Interviewer: The target is a response regulatory domain-containing protein from Azorhizobium: MASAAYRPDLSDASPTVLVAEDDAFLRLMIADALRDAGITVIEAATADEAFTALAAGLVVHAVFTDVRMPGSMDGVELRRRLGAHWPDLPVVVTSGDLDPTVAAQLPDFVAKPYDLETVVVLILDRLRG

The starting nanobody, numbered sequentially, is: QVQLVESGGRLVQTGGSLRLSCAASGDISSILMMGWFRQAPGKEREFVAAIKLVRGRTYYADSVAGRFTISRDNAKNTVALQMNSLKPEDTAIYYCAALSAGTLSSRYTYWGQGTQVTVSS

Here is the predicted structure of the unmutated complex.
Amino acid sequence: MASAAYRPDLSDASPTVLVAEDDAFLRLMIADALRDAGITVIEAATADEAFTALAAGLVVHAVFTDVRMPGSMDGVELRRRLGAHWPDLPVVVTSGDLDPTVAAQLPDFVAKPYDLETVVVLILDRLRG
Amino acid sequence: QVQLVESGGRLVQTGGSLRLSCAASGDISSILMMGWFRQAPGKEREFVAAIKLVRGRTYYADSVAGRFTISRDNAKNTVALQMNSLKPEDTAIYYCAALSAGTLSSRYTYWGQGTQVTVSS
């Protein structure tokens, strides 16, 4: 429900971040940490769900995505598609088992396990940019 | 490894109350969060409630907020779900879950085998 909510950018009230993570507890923990930092969070359990919402007009200011999730695309493919459609949208990718050569090609990559504060700081930095 | 054992599921009437309990054993020192999910026949598993073990912050799905309370039992490795004002739509298998930091890998969610709650009219 809340994961697909649309929020127009015209409000300027607070930045919105889309979090794509299939592990429900991890998604709750990172979403909670981001919300505590003043960020509006939209949650998705799959990359397909995330892309569908953005393609339907959901406006976000950054994306934080896991790589391996159920569905037709993974988080690396999500980043590639988002880059093609919204080249200025920051996309931070996280994984515990991504091929290092693929990870090296990602502009923003966070290896699992990650510290929640480190991710929040990174996201806030990208929202300023 | 973490092992989770749920107890307390049974048949209750609409408007009734039920308390579920979940005991964690094994490598429990790294558990960060415990909680409950449920799955009704033909539906996807859905989040119900969670509690962070360090500071005790609680989280609830909208469908149960105000009716269900998650708490730690006297033992740090046990959580309980107090379910009040039960409705037929609360009928489901309730699963205990624990998020652990792990020792060699990413954070990991462990699951119990589930306990059946049935709410009759």
């Amino acid at each position: 429900m809340a994961s697909a909510a649309y929020r127009p950018d015209l409000s300027d009230a607070s930045p919105t971040v889309l979090v794509a993570e299939d592990d429900a507890f991890l998604r709750l923990m990172i979403a909670d940490a981001l919300r505590d930092a003043g960020i509006t969070v939209i949650e998705a359990a799959t990359a397909d769900e995330a892309f569908t919402a953005l393609a339907a007009g959901l406006v976000v200011h950054a994306v934080f995505t896991d790589v391996r999730m159920p569905g037709s695309m993974d988080g690396v493919e999500l980043r590639r598609r988002l880059g093609a459609h919204w080249p200025d949208l920051p996309v931070v990718v996280t994984s515990g088992d991504l091929d290092p050569t693929v990870a090296a090609q990602l502009p923003d990559f966070v290896a699992k396990p990650y510290d929640l504060e480190t991710v929040v700081v990174l996201i806030l930095d990208r929202l300023r940019g | 490894q973490v092992q989770l054992v749920e107890s307390g599921g049974r048949l209750v009437q609409t408007g009734g109350s039920l308390r579920l309990s979940c005991a964690a054993s094994g490598d429990i020192s790294s558990i960060l969060m415990m909680g409950w999910f449920r799955q009704a026949p033909g539906k996807e598993r859905e989040f119900v409630a969670a509690i962070k073990l360090v500071r005790g912050r609680t989280y609830y799905a909208d469908s149960v907020a105000g009716r269900f309370t998650i708490s730690r039992d006297n033992a740090k490795n046990t959580v309980a779900l107090q379910m009040n004002s039960l409705k037929p739509e609360d009928t489901a298998i309730y699963y205990c879950a624990a998020l652990s930091a792990g020792t060699l890998s990413s954070r990991y969610t462990y699951w119990g085998q589930g306990t059946q709650v049935t709410v009759s009219s």

Designer: Every structure and binding outcome here is computed rather than measured.

Interviewer: The first design changes the nanobody's lysine 52 to arginine and alanine 98 to valine. Lys52, in CDR2, forms a salt bridge with target Asp32; Ala98, in CDR3, grazes target Phe25. Does binding survive intact?

Designer: Yes, it is predicted to hold, and the starting design remains our reference. Arg52 loses the bridge and only brushes target Met29 and Leu116, while Val98 still grazes Phe25. That bridge seems dispensable.

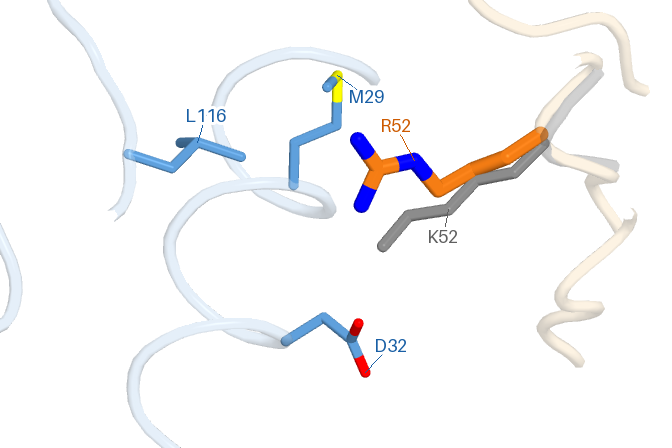
Lysine 52 to arginine near target Met29, Asp32 and Leu116, with the old side chain gray, the new orange and target residues blue. Only one of the repeated predictions is pictured each time, with dashes for its possible hydrogen bonds; a bond that most other predictions lack is treated as absent in the text.

Interviewer: Next come tyrosine 59 to leucine in CDR2 and arginine 107 to valine in CDR3. Tyr59 lies against target Asp32 and hydrogen-bonds to it; Arg107 skims target Leu26. Is binding tightened or loosened?

Designer: Loosened, by the look of the prediction, with no reliable placement for the nanobody. Leucine cannot supply the tyrosine's hydrogen bond, though either substitution could be responsible.

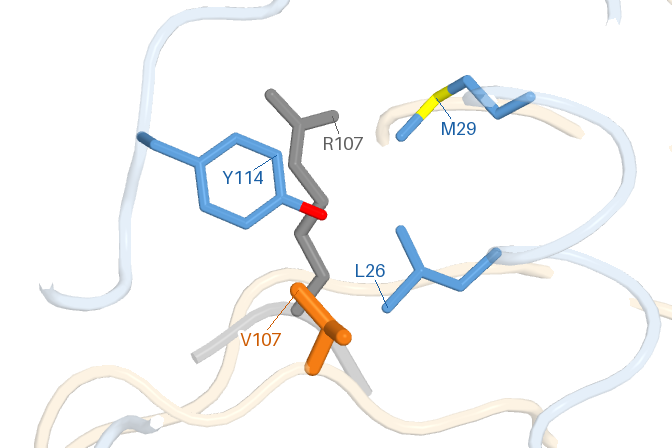
Arginine 107 to valine, with target Leu26, Met29 and Tyr114.

Interviewer: Ala50, in CDR2, lightly touches target Phe25 and Leu28; Ser106, in CDR3, has no consistent contact. Would alanine 50 to isoleucine with serine 106 to threonine bind any differently?

Designer: Yes, far more weakly in the prediction, and the docking is uncertain. Isoleucine may be too bulky beside those hydrophobic residues, but its effect isn't isolated.

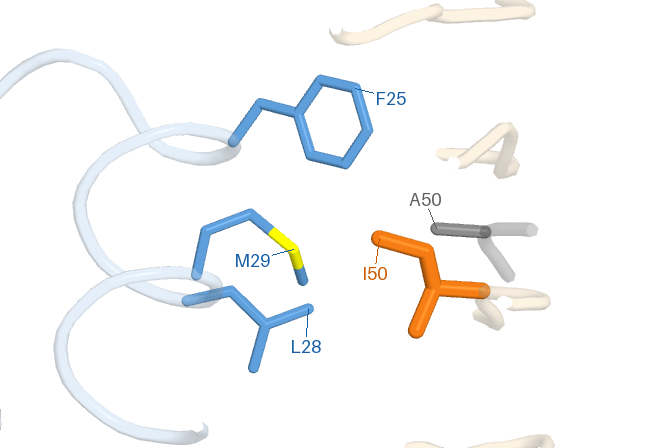
Alanine 50 to isoleucine, with target Phe25, Leu28 and Met29.

Interviewer: Take alanine 50 to glutamate at that same spot, plus serine 105 to lysine in CDR3, where the serine brushes target Pro113. Could they weaken the interaction?

Designer: Yes, a large loss is predicted, again without a dependable arrangement. Both replacements for Ala50 are larger, suggesting limited room, and glutamate also brings charge to a greasy patch. Lys105 may contribute too.

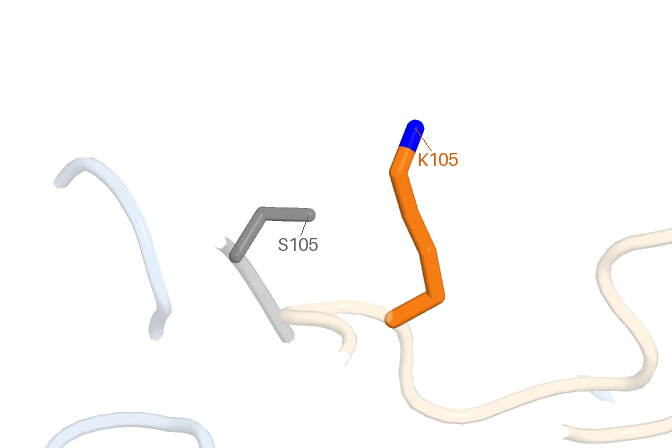
Serine 105 to lysine, laid onto the earlier pose, with no target residue close enough to draw.

Interviewer: Lys52 still bridges to target Asp32, and Arg107 skims target Leu26. If the binder carried lysine 52 to serine and arginine 107 to tyrosine, would binding get stronger?

Designer: Yes, much stronger as modelled, making this the new reference. The nanobody shifts, and Ser52 hydrogen-bonds to Asp32. Tyr107 rests against target Met29 and Tyr114 and hydrogen-bonds to the backbone of Tyr114 and Leu116. The nanobody's Arg55 takes over a salt bridge to target Asp36 from its Arg57. Tyrosine's ring and polar groups plausibly anchor CDR3, though the serine may share the credit.

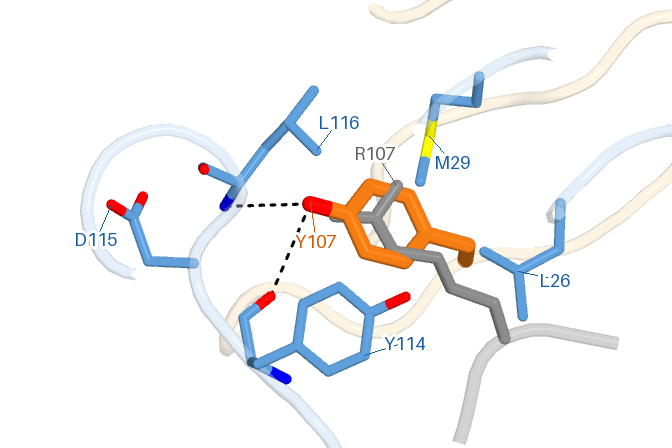
Arginine 107 to tyrosine, with target Leu26, Met29, Tyr114, Asp115 and Leu116.

Interviewer: Now serine 52 to glutamine and arginine 55 to methionine, the CDR2 residues bonding with target Asp32 and Asp36, respectively. Does binding survive intact?

Designer: No, it is predicted to weaken, so both are dropped. The nanobody moves, Gln52 only grazes target Met29 and Asp32, and Met55 makes no lasting contact. Losing a positive charge opposite the acidic helix is one likely cost.

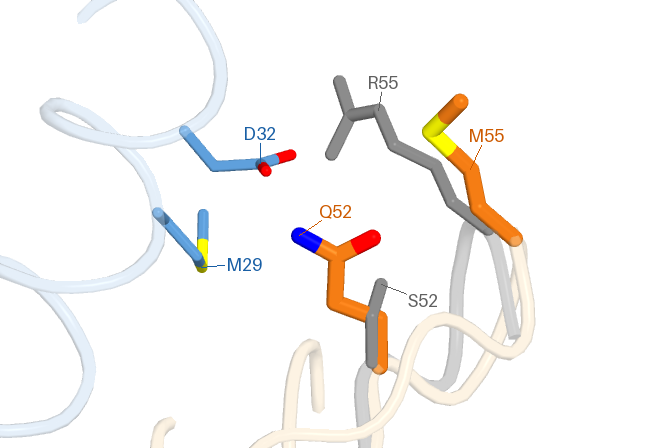
Arginine 55 to methionine and serine 52 to glutamine near target Met29 and Asp32, with the old binder laid onto the new pose.

Interviewer: Consider methionine 34 to tryptophan in CDR1 and leucine 99 to isoleucine in CDR3. Met34 skims target Phe25; Leu99 presses against Phe25 and Met29. Is binding tightened or loosened?

Designer: Seemingly neither, in the prediction, so the reference stays. Both new residues keep the old contacts, and the nanobody's Arg57 regains its bridge to target Asp36. Isoleucine probably offers much the same hydrophobic bulk as leucine.

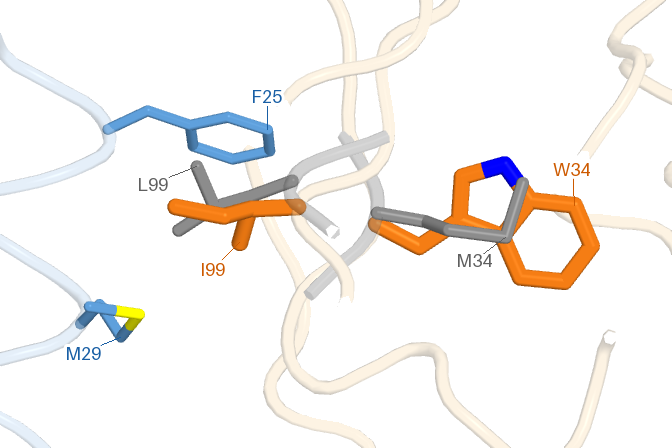
Leucine 99 to isoleucine and methionine 34 to tryptophan, with target Phe25 and Met29.

Interviewer: In the reference, Ser52 hydrogen-bonds to target Asp32 and Ser105 lies against target Asp115. Would serine 52 to tyrosine with serine 105 to isoleucine bind any differently?

Designer: Yes, more weakly, as computed. Tyr52 leans on target Met29 instead, Ile105 just reaches target Pro113, and the nanobody's Tyr107 loses its backbone bond to target Leu116. The larger side chains may unseat the loops.

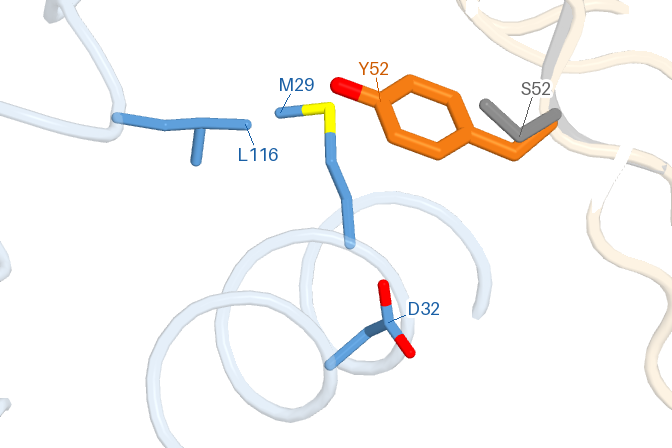
Serine 52 to tyrosine near target Met29, Asp32 and Leu116, with the old binder laid onto the new pose.

Interviewer: Arg57, in CDR2, binds target Asp32 through a salt bridge and a backbone hydrogen bond, and lies along target Arg35. Ser106 now brushes target Pro113. Could arginine 57 to histidine with serine 106 to phenylalanine weaken the interaction?

Designer: Yes, weakening is predicted. His57 has just a hydrogen bond to Asp32, while Phe106 settles against Pro113. That added packing apparently cannot replace arginine's reach and charge.

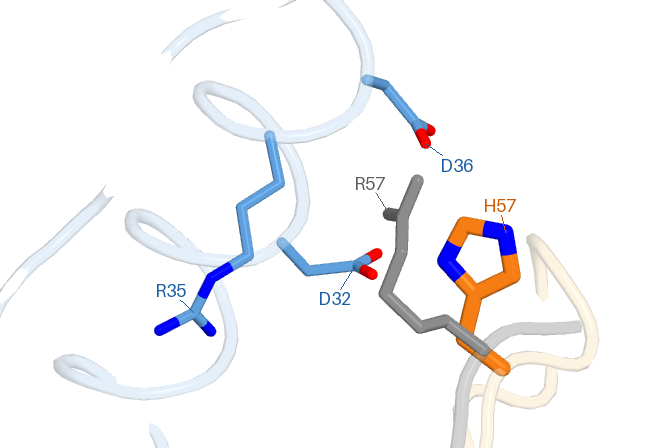
Arginine 57 to histidine, with target Asp32, Arg35 and Asp36.

Interviewer: Ala98 grazes target Phe25, and Tyr107 engages target Met29, Tyr114 and Leu116. If the binder carried alanine 98 to serine and tyrosine 107 to histidine, would binding get stronger?

Designer: No, it is expected to weaken instead. Ser98 grazes Phe25 as before, but His107 retains only Met29. The smaller ring's loss of the backbone bonds seems the likelier cause.

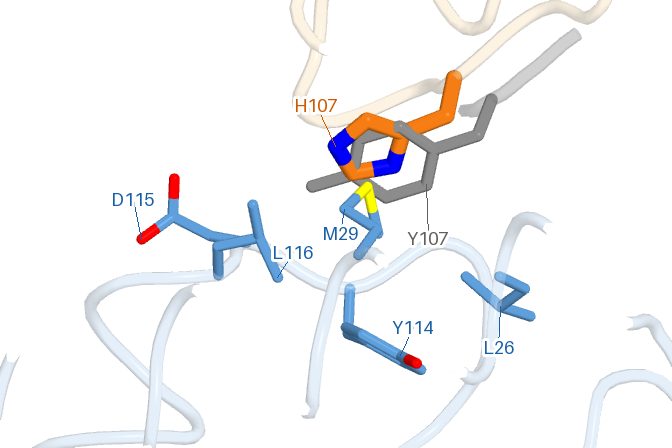
Tyrosine 107 to histidine, with target Leu26, Met29, Tyr114, Asp115 and Leu116.

Interviewer: What about serine 105 to glycine and tyrosine 107 to leucine, where the originals hold the target's Tyr114 to Leu116 stretch and Met29? Does binding survive intact?

Designer: No, modelled binding weakens. Gly105 scarcely meets Tyr114, and Leu107 sits against target Leu26 without the backbone bonds. Hydrophobicity alone seems insufficient at 107, although glycine may also loosen the loop.

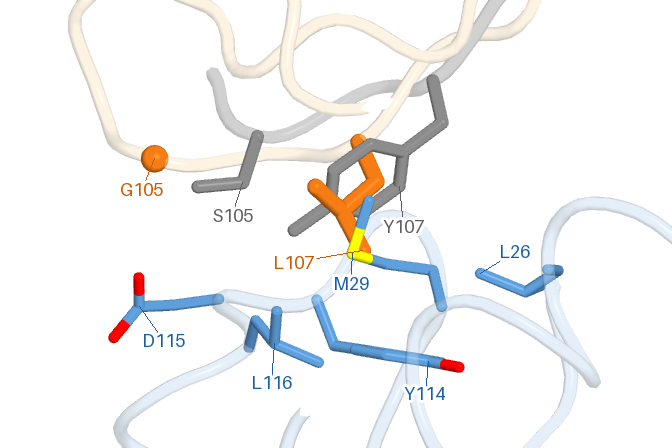
Tyrosine 107 to leucine and serine 105 to glycine, with target Leu26, Met29, Tyr114, Asp115 and Leu116.

Interviewer: Tyr59 covers target Leu28 and hydrogen-bonds to Asp32; Leu99 contacts target Phe25 and Met29. With tyrosine 59 to arginine and leucine 99 to valine, is binding tightened or loosened?

Designer: Greatly loosened, going by the prediction, which cannot place the nanobody with confidence. Both designs lacking Tyr59 lose ground, suggesting its ring and hydroxyl matter, but valine may also be too short at 99.

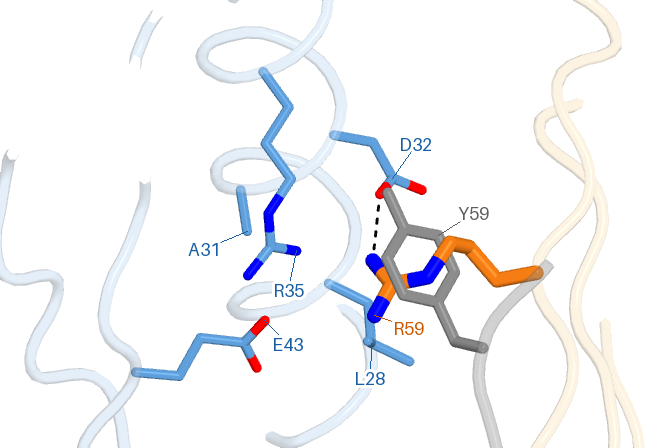
Tyrosine 59 to arginine, with target Leu28, Ala31, Asp32, Arg35 and Glu43.

Interviewer: Would serine 52 to tyrosine together with tyrosine 107 to histidine bind differently from the reference? The originals hydrogen-bond to target Asp32 and to the backbone of Tyr114 and Leu116, respectively.

Designer: Yes, far more weakly, as predicted. The nanobody repositions: Tyr52 skims target Asp115, His107 meets target Leu26 and Lys112, and its Arg55 loses the bridge to Asp36. Each substitution has appeared in a weaker design, and together they may disturb both loops' footing.

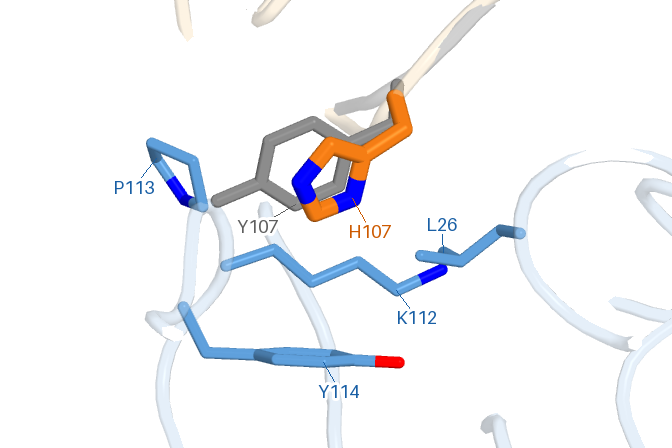
Tyrosine 107 to histidine near target Leu26, Lys112, Pro113 and Tyr114, with the old binder laid onto the new pose.

Interviewer: Neither Leu53 in CDR2 nor Ala101 in CDR3 touches the target consistently. Could leucine 53 to tryptophan with alanine 101 to arginine weaken the interaction?

Designer: Unlikely; predicted binding strengthens, and this becomes the reference. Arg101 forms a salt bridge with target Glu117, while Trp53 still has no regular contact. The nanobody's Arg57 regains target Asp36, though Ser52 loses its bond to Asp32. The new charge pair is the likeliest explanation, but an indirect effect of tryptophan remains possible.

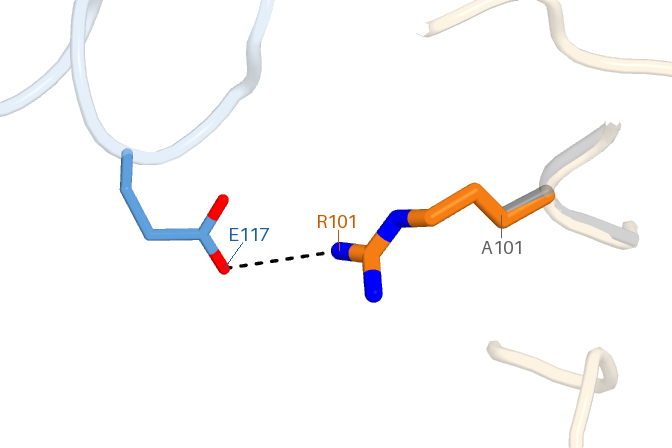
Alanine 101 to arginine, with target Glu117.

Interviewer: Met33, in CDR1, rests on target Leu28 and Met29, and Thr109, in CDR3, on target Phe25. If the binder carried methionine 33 to isoleucine and threonine 109 to asparagine, would binding get stronger?

Designer: No, computed binding stays about the same, so neither is kept. Ile33 contacts Phe25 and Met29, and Asn109 hydrogen-bonds to target Asp23. The gained and lost contacts appear to balance.

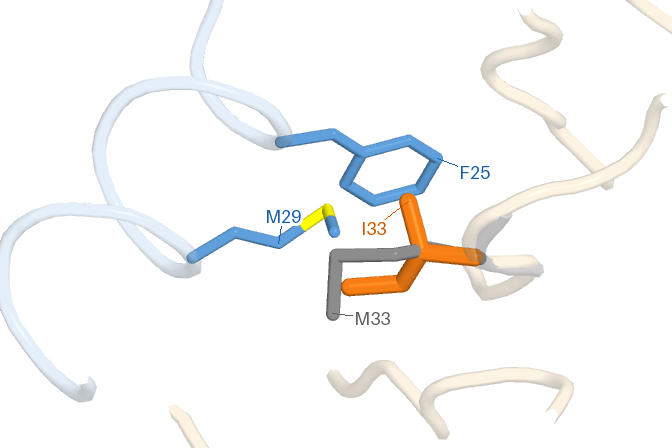
Methionine 33 to isoleucine near target Phe25 and Met29, with the old binder laid onto the new pose.

Interviewer: Now leucine 99 to tyrosine and arginine 101 to tyrosine. Leu99 touches target Phe25 and Met29, and Arg101 pairs with target Glu117. Does binding survive intact?

Designer: No, the prediction is weaker. Tyr99 keeps both contacts, but Tyr101 merely brushes target Asp115, and the nanobody's Tyr107 leaves Met29. The missing salt bridge probably matters, and the larger ring at 99 may also crowd Tyr107.

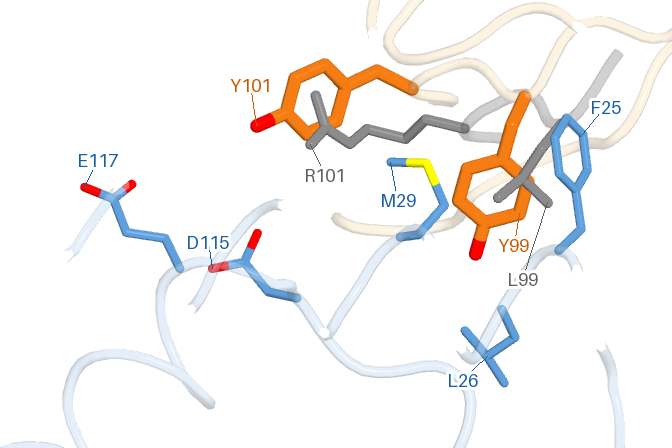
Leucine 99 to tyrosine and arginine 101 to tyrosine, with target Phe25, Leu26, Met29, Asp115 and Glu117.

Interviewer: Which design comes out best?

Designer: The reference carrying lysine 52 to serine, leucine 53 to tryptophan, alanine 101 to arginine and arginine 107 to tyrosine. It is predicted to bind far better than the start, with moderate confidence in its interface: QVQLVESGGRLVQTGGSLRLSCAASGDISSILMMGWFRQAPGKEREFVAAISWVRGRTYYADSVAGRFTISRDNAKNTVALQMNSLKPEDTAIYYCAALSRGTLSSYYTYWGQGTQVTVSS

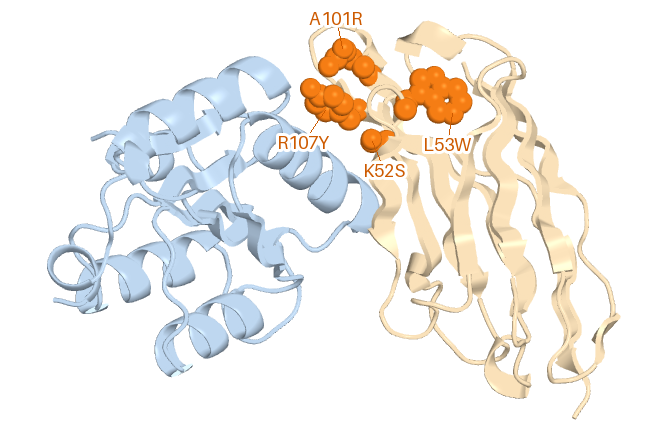
The final complex, with the target pale blue, the binder pale orange and side chains differing from the start as orange spheres.

Interviewer: What does this target want from a binder?

Designer: The predictions favor hydrophobic cover over the target's helical Ala24, Phe25, Leu28 and Met29, supplied by the nanobody's Met33, Leu99 and framework Phe37 and Phe47. Isoleucine appears tolerated at 33 and 99. Around that patch, they favor arginines at 55, 57 and 101 facing target Asp36, Asp32 and Glu117. Tyrosines at 59 and 107 combine packing with hydrogen bonds, to target Asp32 and the backbone of Tyr114 and Leu116, respectively.

They disfavor enlarging Ala50, replacing serine at 52 with glutamine or tyrosine, replacing Ser105, and giving up those arginines or tyrosines. Since the substitutions come in pairs, each single-position preference remains an inference.